Biochemist: The target is 3-deoxy-manno-octulosonate cytidylyltransferase: MATLAVKIHEAKELFNPNVVKVLTDKDGYVLYFSRSVIPYDRDQFMGLKDMAKATLAEVYLRHVGIYAYRAGFIKKYVQWAPTQLENLEKLEQLRVLWNGERIHVELAKEVPAVGVDTVEDLEKCGRF

The starting antibody Fv is: VH: EVTLKESGPALVKPTQTLTLTCTFSGFSKLIYILLGGWIRQPPGKALEWLANISVFGTKYYNPSLKNRLTISKDTSKNQVVLTMTNMDPVDTATYYCARGDDDILAVWGQGTMVTVSS VL: DIQMTQSPSSLSASVGDRVTITCLASEDINDALAWYQQKPGKAPKLLIYAADNLQSGVPSRFSGSGSGTDYTLTISSLQPEDFATYYCQQYDKTPWTFGGGTKVEIK

Folding the sequences together gives this model.
Amino acid sequence: MATLAVKIHEAKELFNPNVVKVLTDKDGYVLYFSRSVIPYDRDQFMGLKDMAKATLAEVYLRHVGIYAYRAGFIKKYVQWAPTQLENLEKLEQLRVLWNGERIHVELAKEVPAVGVDTVEDLEKCGRF
Amino acid sequence: EVTLKESGPALVKPTQTLTLTCTFSGFSKLIYILLGGWIRQPPGKALEWLANISVFGTKYYNPSLKNRLTISKDTSKNQVVLTMTNMDPVDTATYYCARGDDDILAVWGQGTMVTVSS
Amino acid sequence: DIQMTQSPSSLSASVGDRVTITCLASEDINDALAWYQQKPGKAPKLLIYAADNLQSGVPSRFSGSGSGTDYTLTISSLQPEDFATYYCQQYDKTPWTFGGGTKVEIK
Repeated sequence: MATLAVKIHEAKELFNPNVVKVLTDKDGYVLYFSRSVIPYDRDQFMGLKDMAKATLAEVYLRHVGIYAYRAGFIKKYVQWAPTQLENLEKLEQLRVLWNGERIHVELAKEVPAVGVDTVEDLEKCGRF
Repeated sequence: EVTLKESGPALVKPTQTLTLTCTFSGFSKLIYILLGGWIRQPPGKALEWLANISVFGTKYYNPSLKNRLTISKDTSKNQVVLTMTNMDPVDTATYYCARGDDDILAVWGQGTMVTVSS
Repeated sequence: DIQMTQSPSSLSASVGDRVTITCLASEDINDALAWYQQKPGKAPKLLIYAADNLQSGVPSRFSGSGSGTDYTLTISSLQPEDFATYYCQQYDKTPWTFGGGTKVEIK
């Protein structure tokens, strides 16, 4: 299963709960998705009074909600019950992580046009 | 490029069930699961959201129409289907399917006009 | 349900004018706001998403602003192709709701 992310460059986007943040391991597999800021910049954010003034590290990624997967994955997914974690975040992809399956994230260099460019970026990735 | 096309009857009698199909095309050989949604617009009036089906198959309905609507998808055909029961002349509208990422409706079909004969 | 109150309902403007359209949500929508352009007989076209993000292929004369409950679409220099009806839409909570529309006409 594969999806997309883009780098976050603006504090407003990072702190917006309607923007989904994603963390990856060194191989590009998802560690977590959250509407919260992840990772927490402990030394900067603890003292910050105005979140608009945050300086962003390069690690912050916005998830783009398009997926591609191999045939047969849906047969696994439909057997899984909704989880408390996905219901709290309102993020259905967390059911995949909860059940021990992996999602690969491809990093897009530019913010793609919603829908069209996102599909093309997944196809160019070739990670299916 | 990805395109959407609505198909279904242009004329429906009162009390009948309307079935609309949205077909997504322009994909390569890969199968994609996409967010799909339906919106309608009565002539000269504002847009009204009807239903969405998520990438993972979760269904969301406008509560004012919940008992009349069923949304489903066929991922193998890249289709999203809307069924609306007990049609009434007030349901006369242009029906659009739309698609996007993260709940954003970026790509719309051309729309199909459905007239419910009085 | 979140009500979207859009104003004005119509306006007349000349080419080159700065046009401002406002959208008021009945509760905080957390920047989950889209702006659409619709021409007669055509589907809506996405202009702005997430309150202030310009959709790819949309001219830079279009901009969005606002937060919380108050949102604004601005056209910095109106062009002949911009005469259309504009809608705001919230997608923070279902049911997703649209504003009543603003018709921009040639003066």

Structural biologist: All structures and binding outcomes here are predictions, with no experimental measurements behind them.

Biochemist: Numbering each chain sequentially and leaving target residues unprefixed, take H:Y32S with H:S54K. H:Y32 rests against A68 and V119, and H:S54 hydrogen-bonds to E92. Is this mutant worse at binding than the start?

Structural biologist: No, it's predicted to be better and becomes the running best. Both new residues only graze the target, but the H:V55 and H:F56 backbones now hydrogen-bond to E92, suggesting a better-seated CDR-H2.

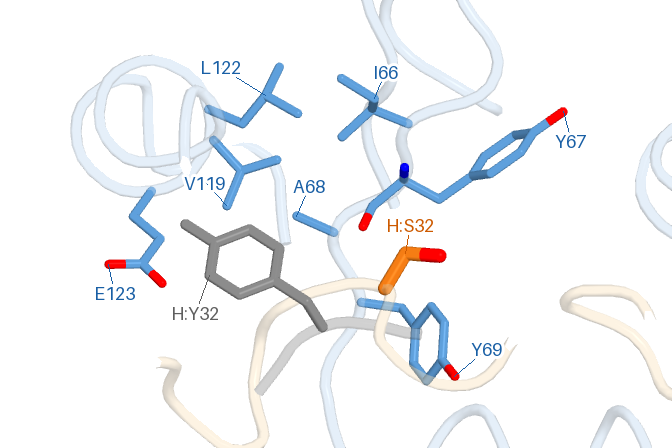
H:Y32S near A68 and V119, with the old side chain gray, the new orange and target residues blue. Throughout, dashed lines are the polar contacts of just the one model drawn; the text goes by what most predictions agree on, which may be fewer bonds.

Biochemist: H:V55 also contacts Y67, while H:G100 has no stable partner. Does H:V55R with H:G100Y damage binding?

Structural biologist: It does; predicted binding suffers. H:R55 bonds to the G65 backbone while H:D102 loses its bond there, so arginine may displace a useful partner. H:Y100 makes no lasting contact.

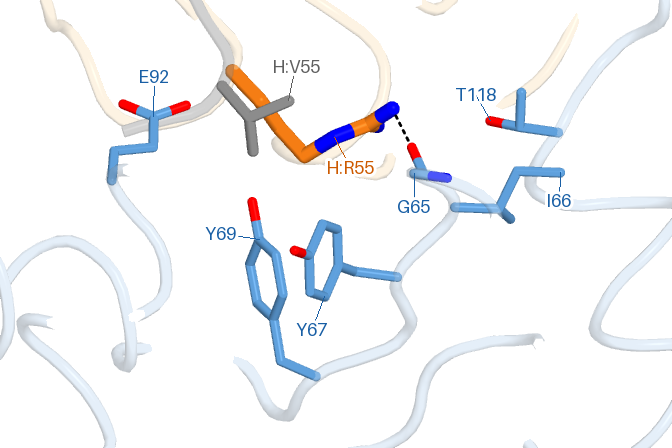
H:V55R near G65, Y67 and E92.

Biochemist: H:K54 grazes K90 and E92, and H:I104 leans on V114. What's the effect of H:K54H with H:I104W?

Structural biologist: Negative, and strongly so in the prediction. No reliable pose emerges, so crowding by tryptophan is only a guess.

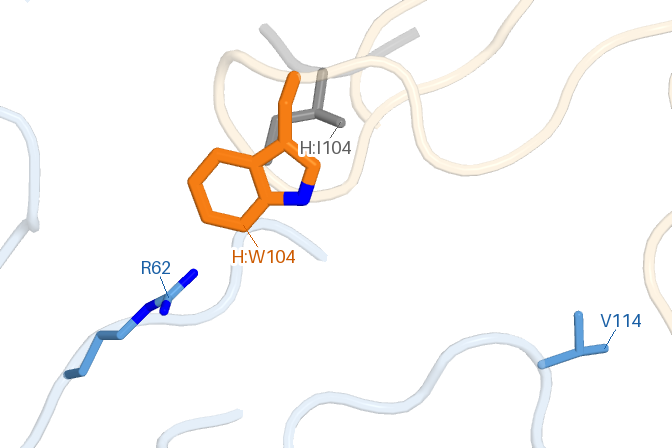
H:I104W near R62 and V114.

Biochemist: H:D102 bonds to the G65 backbone, and H:A106 contacts V114. Where does H:D102P with H:A106K land relative to the running best?

Structural biologist: Below it, as modelled. The pose shifts, leaving H:P102 brushing R62 and H:K106 brushing V111 and P112. Losing both the hydrogen bond and the nonpolar packing probably hurts.

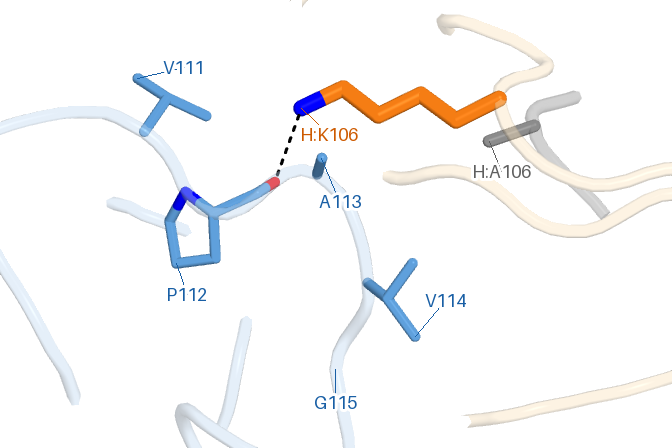
H:A106K near V111, P112 and V114.

Biochemist: H:D101 lies against G65 and I66, L:D31 grazes N16, and H:K54 skims E92. Is binding lost with H:K54S, H:D101G and L:D31G?

Structural biologist: No, it's predicted to be preserved, though the edits aren't kept. In a shifted pose, H:S54 bonds to E92 and the L:G31 backbone to N18, perhaps helping offset lost CDR-H2 backbone bonds to E92.

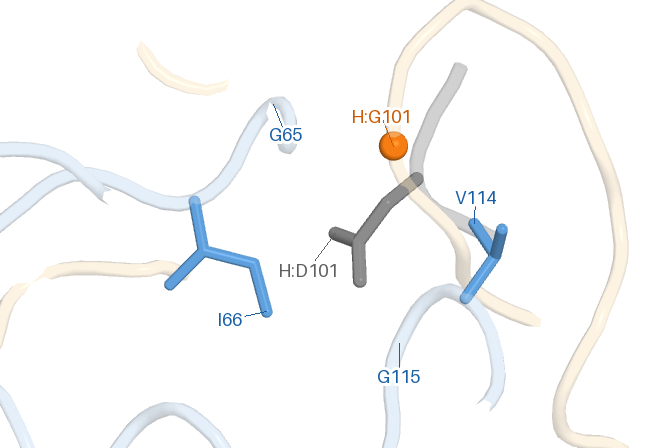
H:D101G near G65 and I66.

Biochemist: H:S32 brushes Y67 and Y69. Is H:S32L, paired with H:K54S near E92, worse than the running best?

Structural biologist: Yes, it's computed to be worse. H:L32 contacts A68 and H:S54 bonds to E92, but the pose moves and those backbone bonds disappear again, apparently without enough compensation.

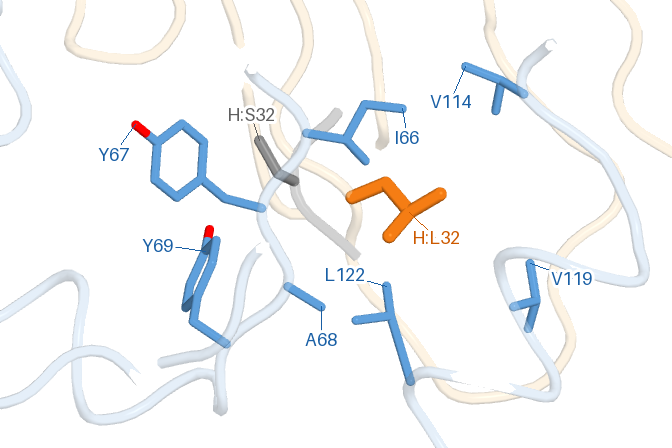
H:S32L near Y67, A68 and Y69.

Biochemist: H:L30 lightly touches Y69, R70 and E123, and L:A32 grazes N18. Assess whether H:L30V with L:A32E damages binding.

Structural biologist: It does; predicted binding suffers badly. There's no dependable pose, and such faint original contacts don't explain the drop.

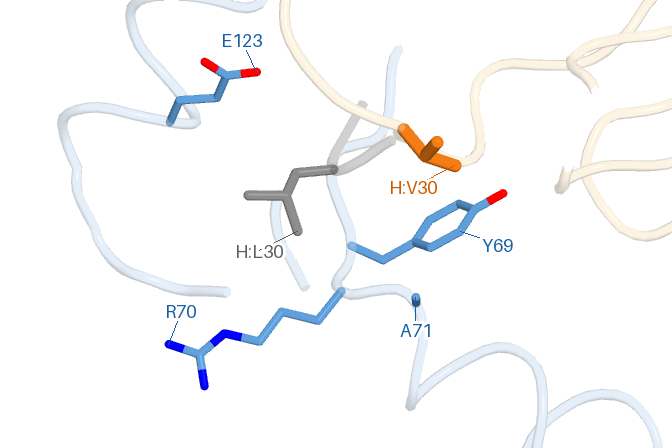
H:L30V overlaid on the earlier pose, near Y69, R70 and E123.

Biochemist: H:D101 and H:D102 both contact G65. What's the effect of H:D101T with H:D102H?

Structural biologist: Negative, as modelled. H:H102 bonds to the H63 and G65 backbones, but H:T101 keeps G65 without I66, and H:T58 loses its backbone bond to E92. Those losses may outweigh the gains.

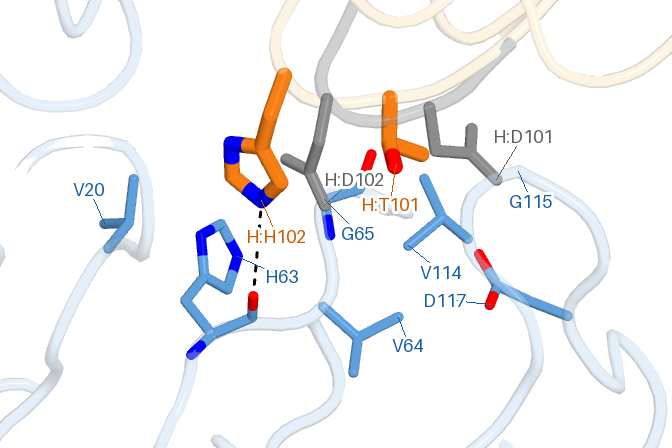
H:D101T and H:D102H near V20, H63 and G65.

Biochemist: H:K29 has no stable partner, while H:V55 contacts Y67 and E92. Where does H:K29Y with H:V55R land?

Structural biologist: Far below the running best in the predictions, without a trustworthy pose. Both mutants carrying H:R55 decline, hinting that this spot prefers a compact nonpolar residue.

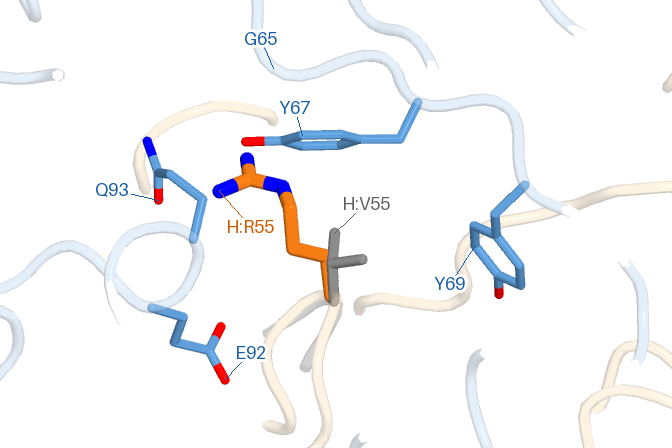
H:V55R near Y67, Y69 and E92.

Biochemist: H:F56 nestles among M1, Y67, F73, Y77, E92, Q93 and V96, while H:K54 skims K90 and E92. Is binding lost with H:K54Y and H:F56Y?

Structural biologist: Yes, predicted binding declines sharply, leaving the pose uncertain. This largely nonpolar pocket may resist burying a hydroxyl, though either tyrosine could be responsible.

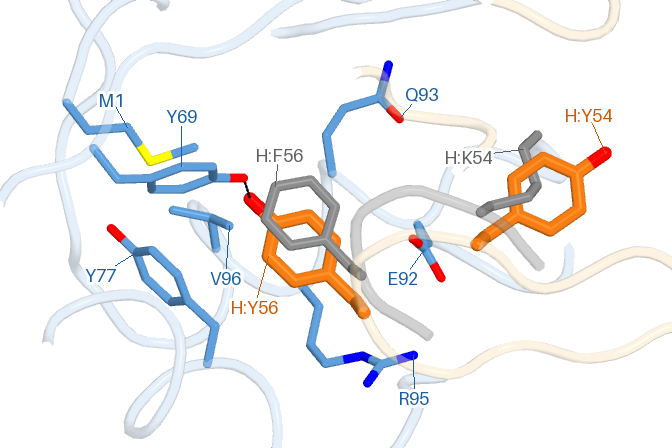
H:F56Y and H:K54Y near M1, Y77 and E92.

Biochemist: L:S56 grazes A113. Is L:S56T, with H:F56D in that pocket, worse than the running best?

Structural biologist: Yes, it's predicted to be far worse, with no reliable pose. Aspartate probably sacrifices aromatic packing and puts a charge in greasy surroundings.

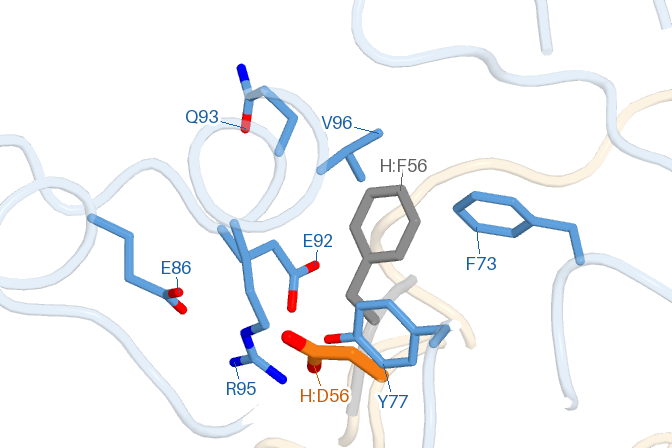
H:F56D overlaid on the earlier pose, near F73, Y77 and E92.

Biochemist: L:N30 contacts P17 and bonds through its backbone to N16 and N18; L:D92 also bonds to N18. Does L:N30R with L:D92A damage binding?

Structural biologist: It doesn't; modelled binding is stable, and the running best stands. L:R30 keeps those contacts, plausibly because backbone bonds need no particular side chain. L:A92 only brushes N18, but a new L:I29 backbone bond there may compensate.

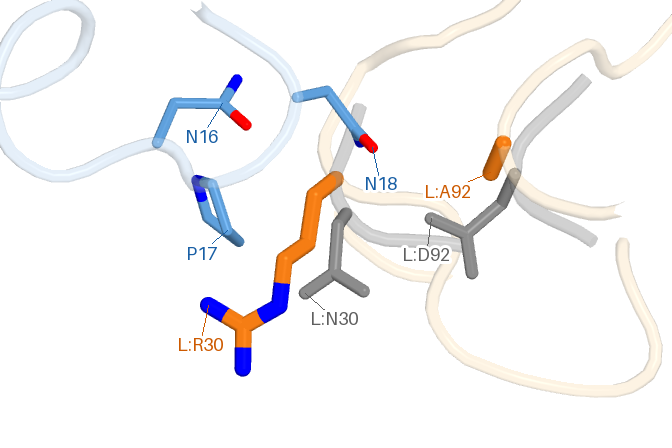
L:N30R and L:D92A near N16, P17 and N18.

Biochemist: H:G26 has no lasting contact, H:F56 fills its pocket, and H:V107 meets G115. What's the effect of H:G26E, H:F56T and H:V107A?

Structural biologist: Strongly negative in the prediction, with no convincing pose. Threonine is probably too small for the pocket, although the other edits may contribute.

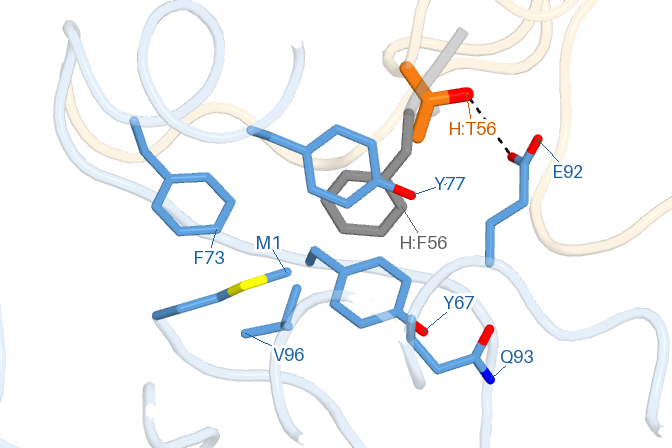
H:F56T near Y67, F73 and Y77.

Biochemist: H:T58 bonds to E92 through backbone and side chain, H:A106 contacts V114, and H:G26 is unengaged. Where does the H:G26I, H:T58R, H:A106T mutant land?

Structural biologist: Below the running best, as computed. The pose shifts, and H:R58 trades E92 for an E86 salt bridge and an N87 hydrogen bond, while nearby K90 and R95 may repel it. Neither H:I26 nor H:T106 holds a contact.

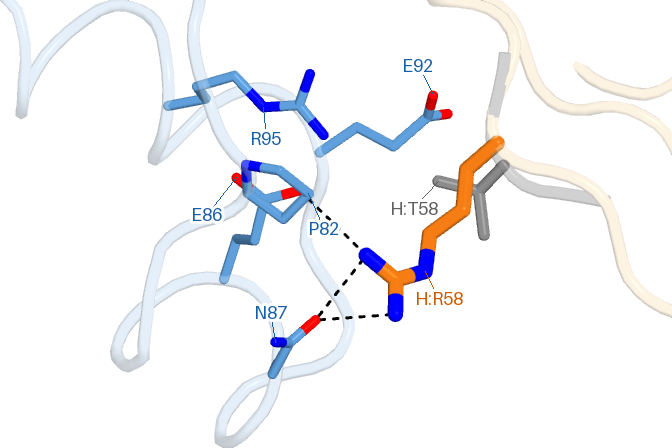
H:T58R near E86, N87, E92 and R95.

Biochemist: H:L30 skims Y69, R70 and E123, and H:D101 lies against G65 and I66. Is binding lost with H:L30D and H:D101I?

Structural biologist: No, a gain is predicted, making this the running best. H:D30 has no stable partner, while H:I101 keeps both contacts. Isoleucine may suit that nonpolar patch better than a charge, though its effect isn't isolated.

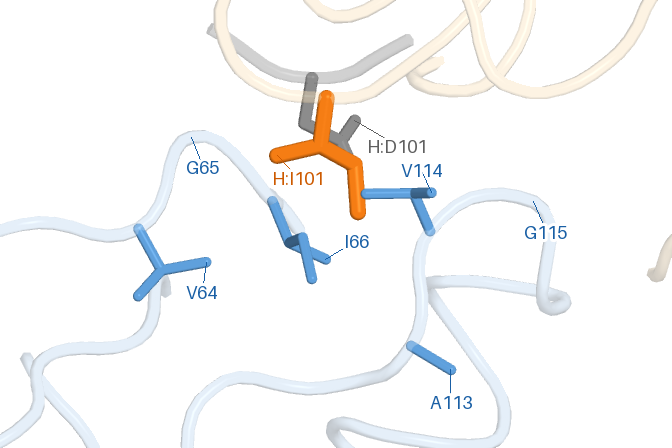
H:D101I near G65, I66 and V114.

Biochemist: H:D30, H:I33 and L:N53 all lack steady contacts. Is the H:D30L, H:I33L, L:N53K mutant worse than the running best?

Structural biologist: No, it's predicted to be better, and all three edits carry forward. The restored H:L30 rests against E123, which H:S28 now hydrogen-bonds. H:L33 reaches Y69 and I74, and L:K53 grazes E10 and E13. Added packing and complementary charge could both help.

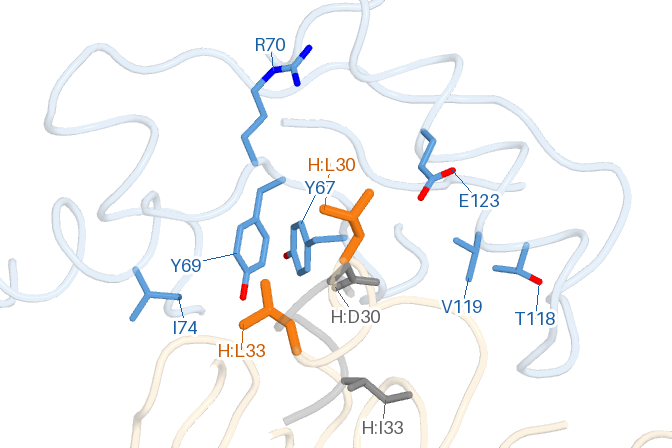
H:D30L and H:I33L near Y69, I74 and E123.

Biochemist: H:F27 brushes V116, and L:S56 brushes A113. Assess whether H:F27R with L:S56T damages binding.

Structural biologist: It doesn't; predicted binding is stable, and the running best stays. In a shifted pose, H:R27 forms a salt bridge with E120, perhaps offset by repulsion from K124. L:T56 still only grazes A113.

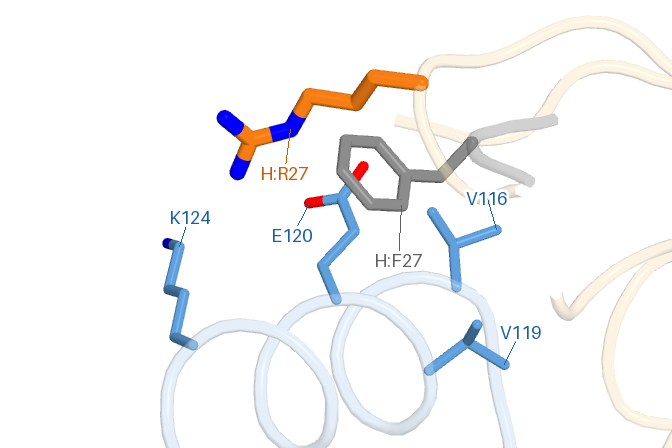
H:F27R near V116, E120 and K124.

Biochemist: Which design is best overall?

Structural biologist: The one carrying H:Y32S, H:I33L, H:S54K, H:D101I and L:N53K, predicted to bind far better than the start, with a confidently modelled interface: VH: EVTLKESGPALVKPTQTLTLTCTFSGFSKLISLLLGGWIRQPPGKALEWLANIKVFGTKYYNPSLKNRLTISKDTSKNQVVLTMTNMDPVDTATYYCARGIDDILAVWGQGTMVTVSS VL: DIQMTQSPSSLSASVGDRVTITCLASEDINDALAWYQQKPGKAPKLLIYAADKLQSGVPSRFSGSGSGTDYTLTISSLQPEDFATYYCQQYDKTPWTFGGGTKVEIK

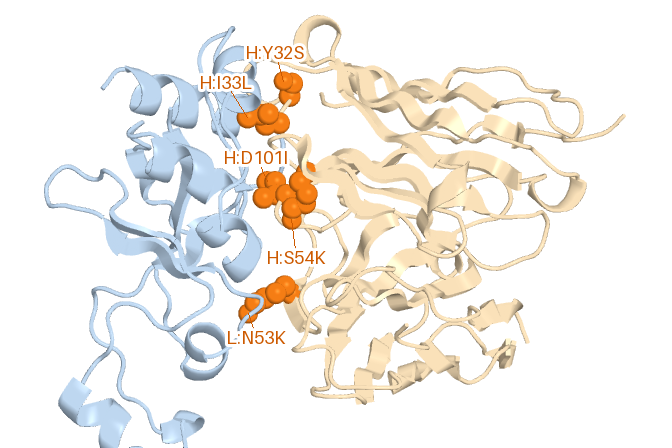
The final complex, target pale blue and binder pale orange, with side chains that differ from the start as orange spheres.

Biochemist: What does this target want from a binder?

Structural biologist: The predictions favor phenylalanine at H:56, enclosed by Y67, F73, I74 and Y77, with the backbone from H:V55 to H:T58 and the threonine hydroxyl bonding to E92. They favor aliphatic packing nearby: H:L33 on Y69 and I74, H:I31 and H:L34 on I66, and H:I101 on G65 and V114. Small H:S32 works well alongside H:K54.

Polar contacts complete the interface: H:D102 with the G65 backbone, H:S28 with E123, L:D52 with K12, and the L:N30 backbone with N16 and N18.

Since edits come in groups, individual preferences are inferences. Still, the predictions argue against replacing H:F56 or H:D102, putting arginine at H:55 or H:58, or enlarging H:I104 or H:A106.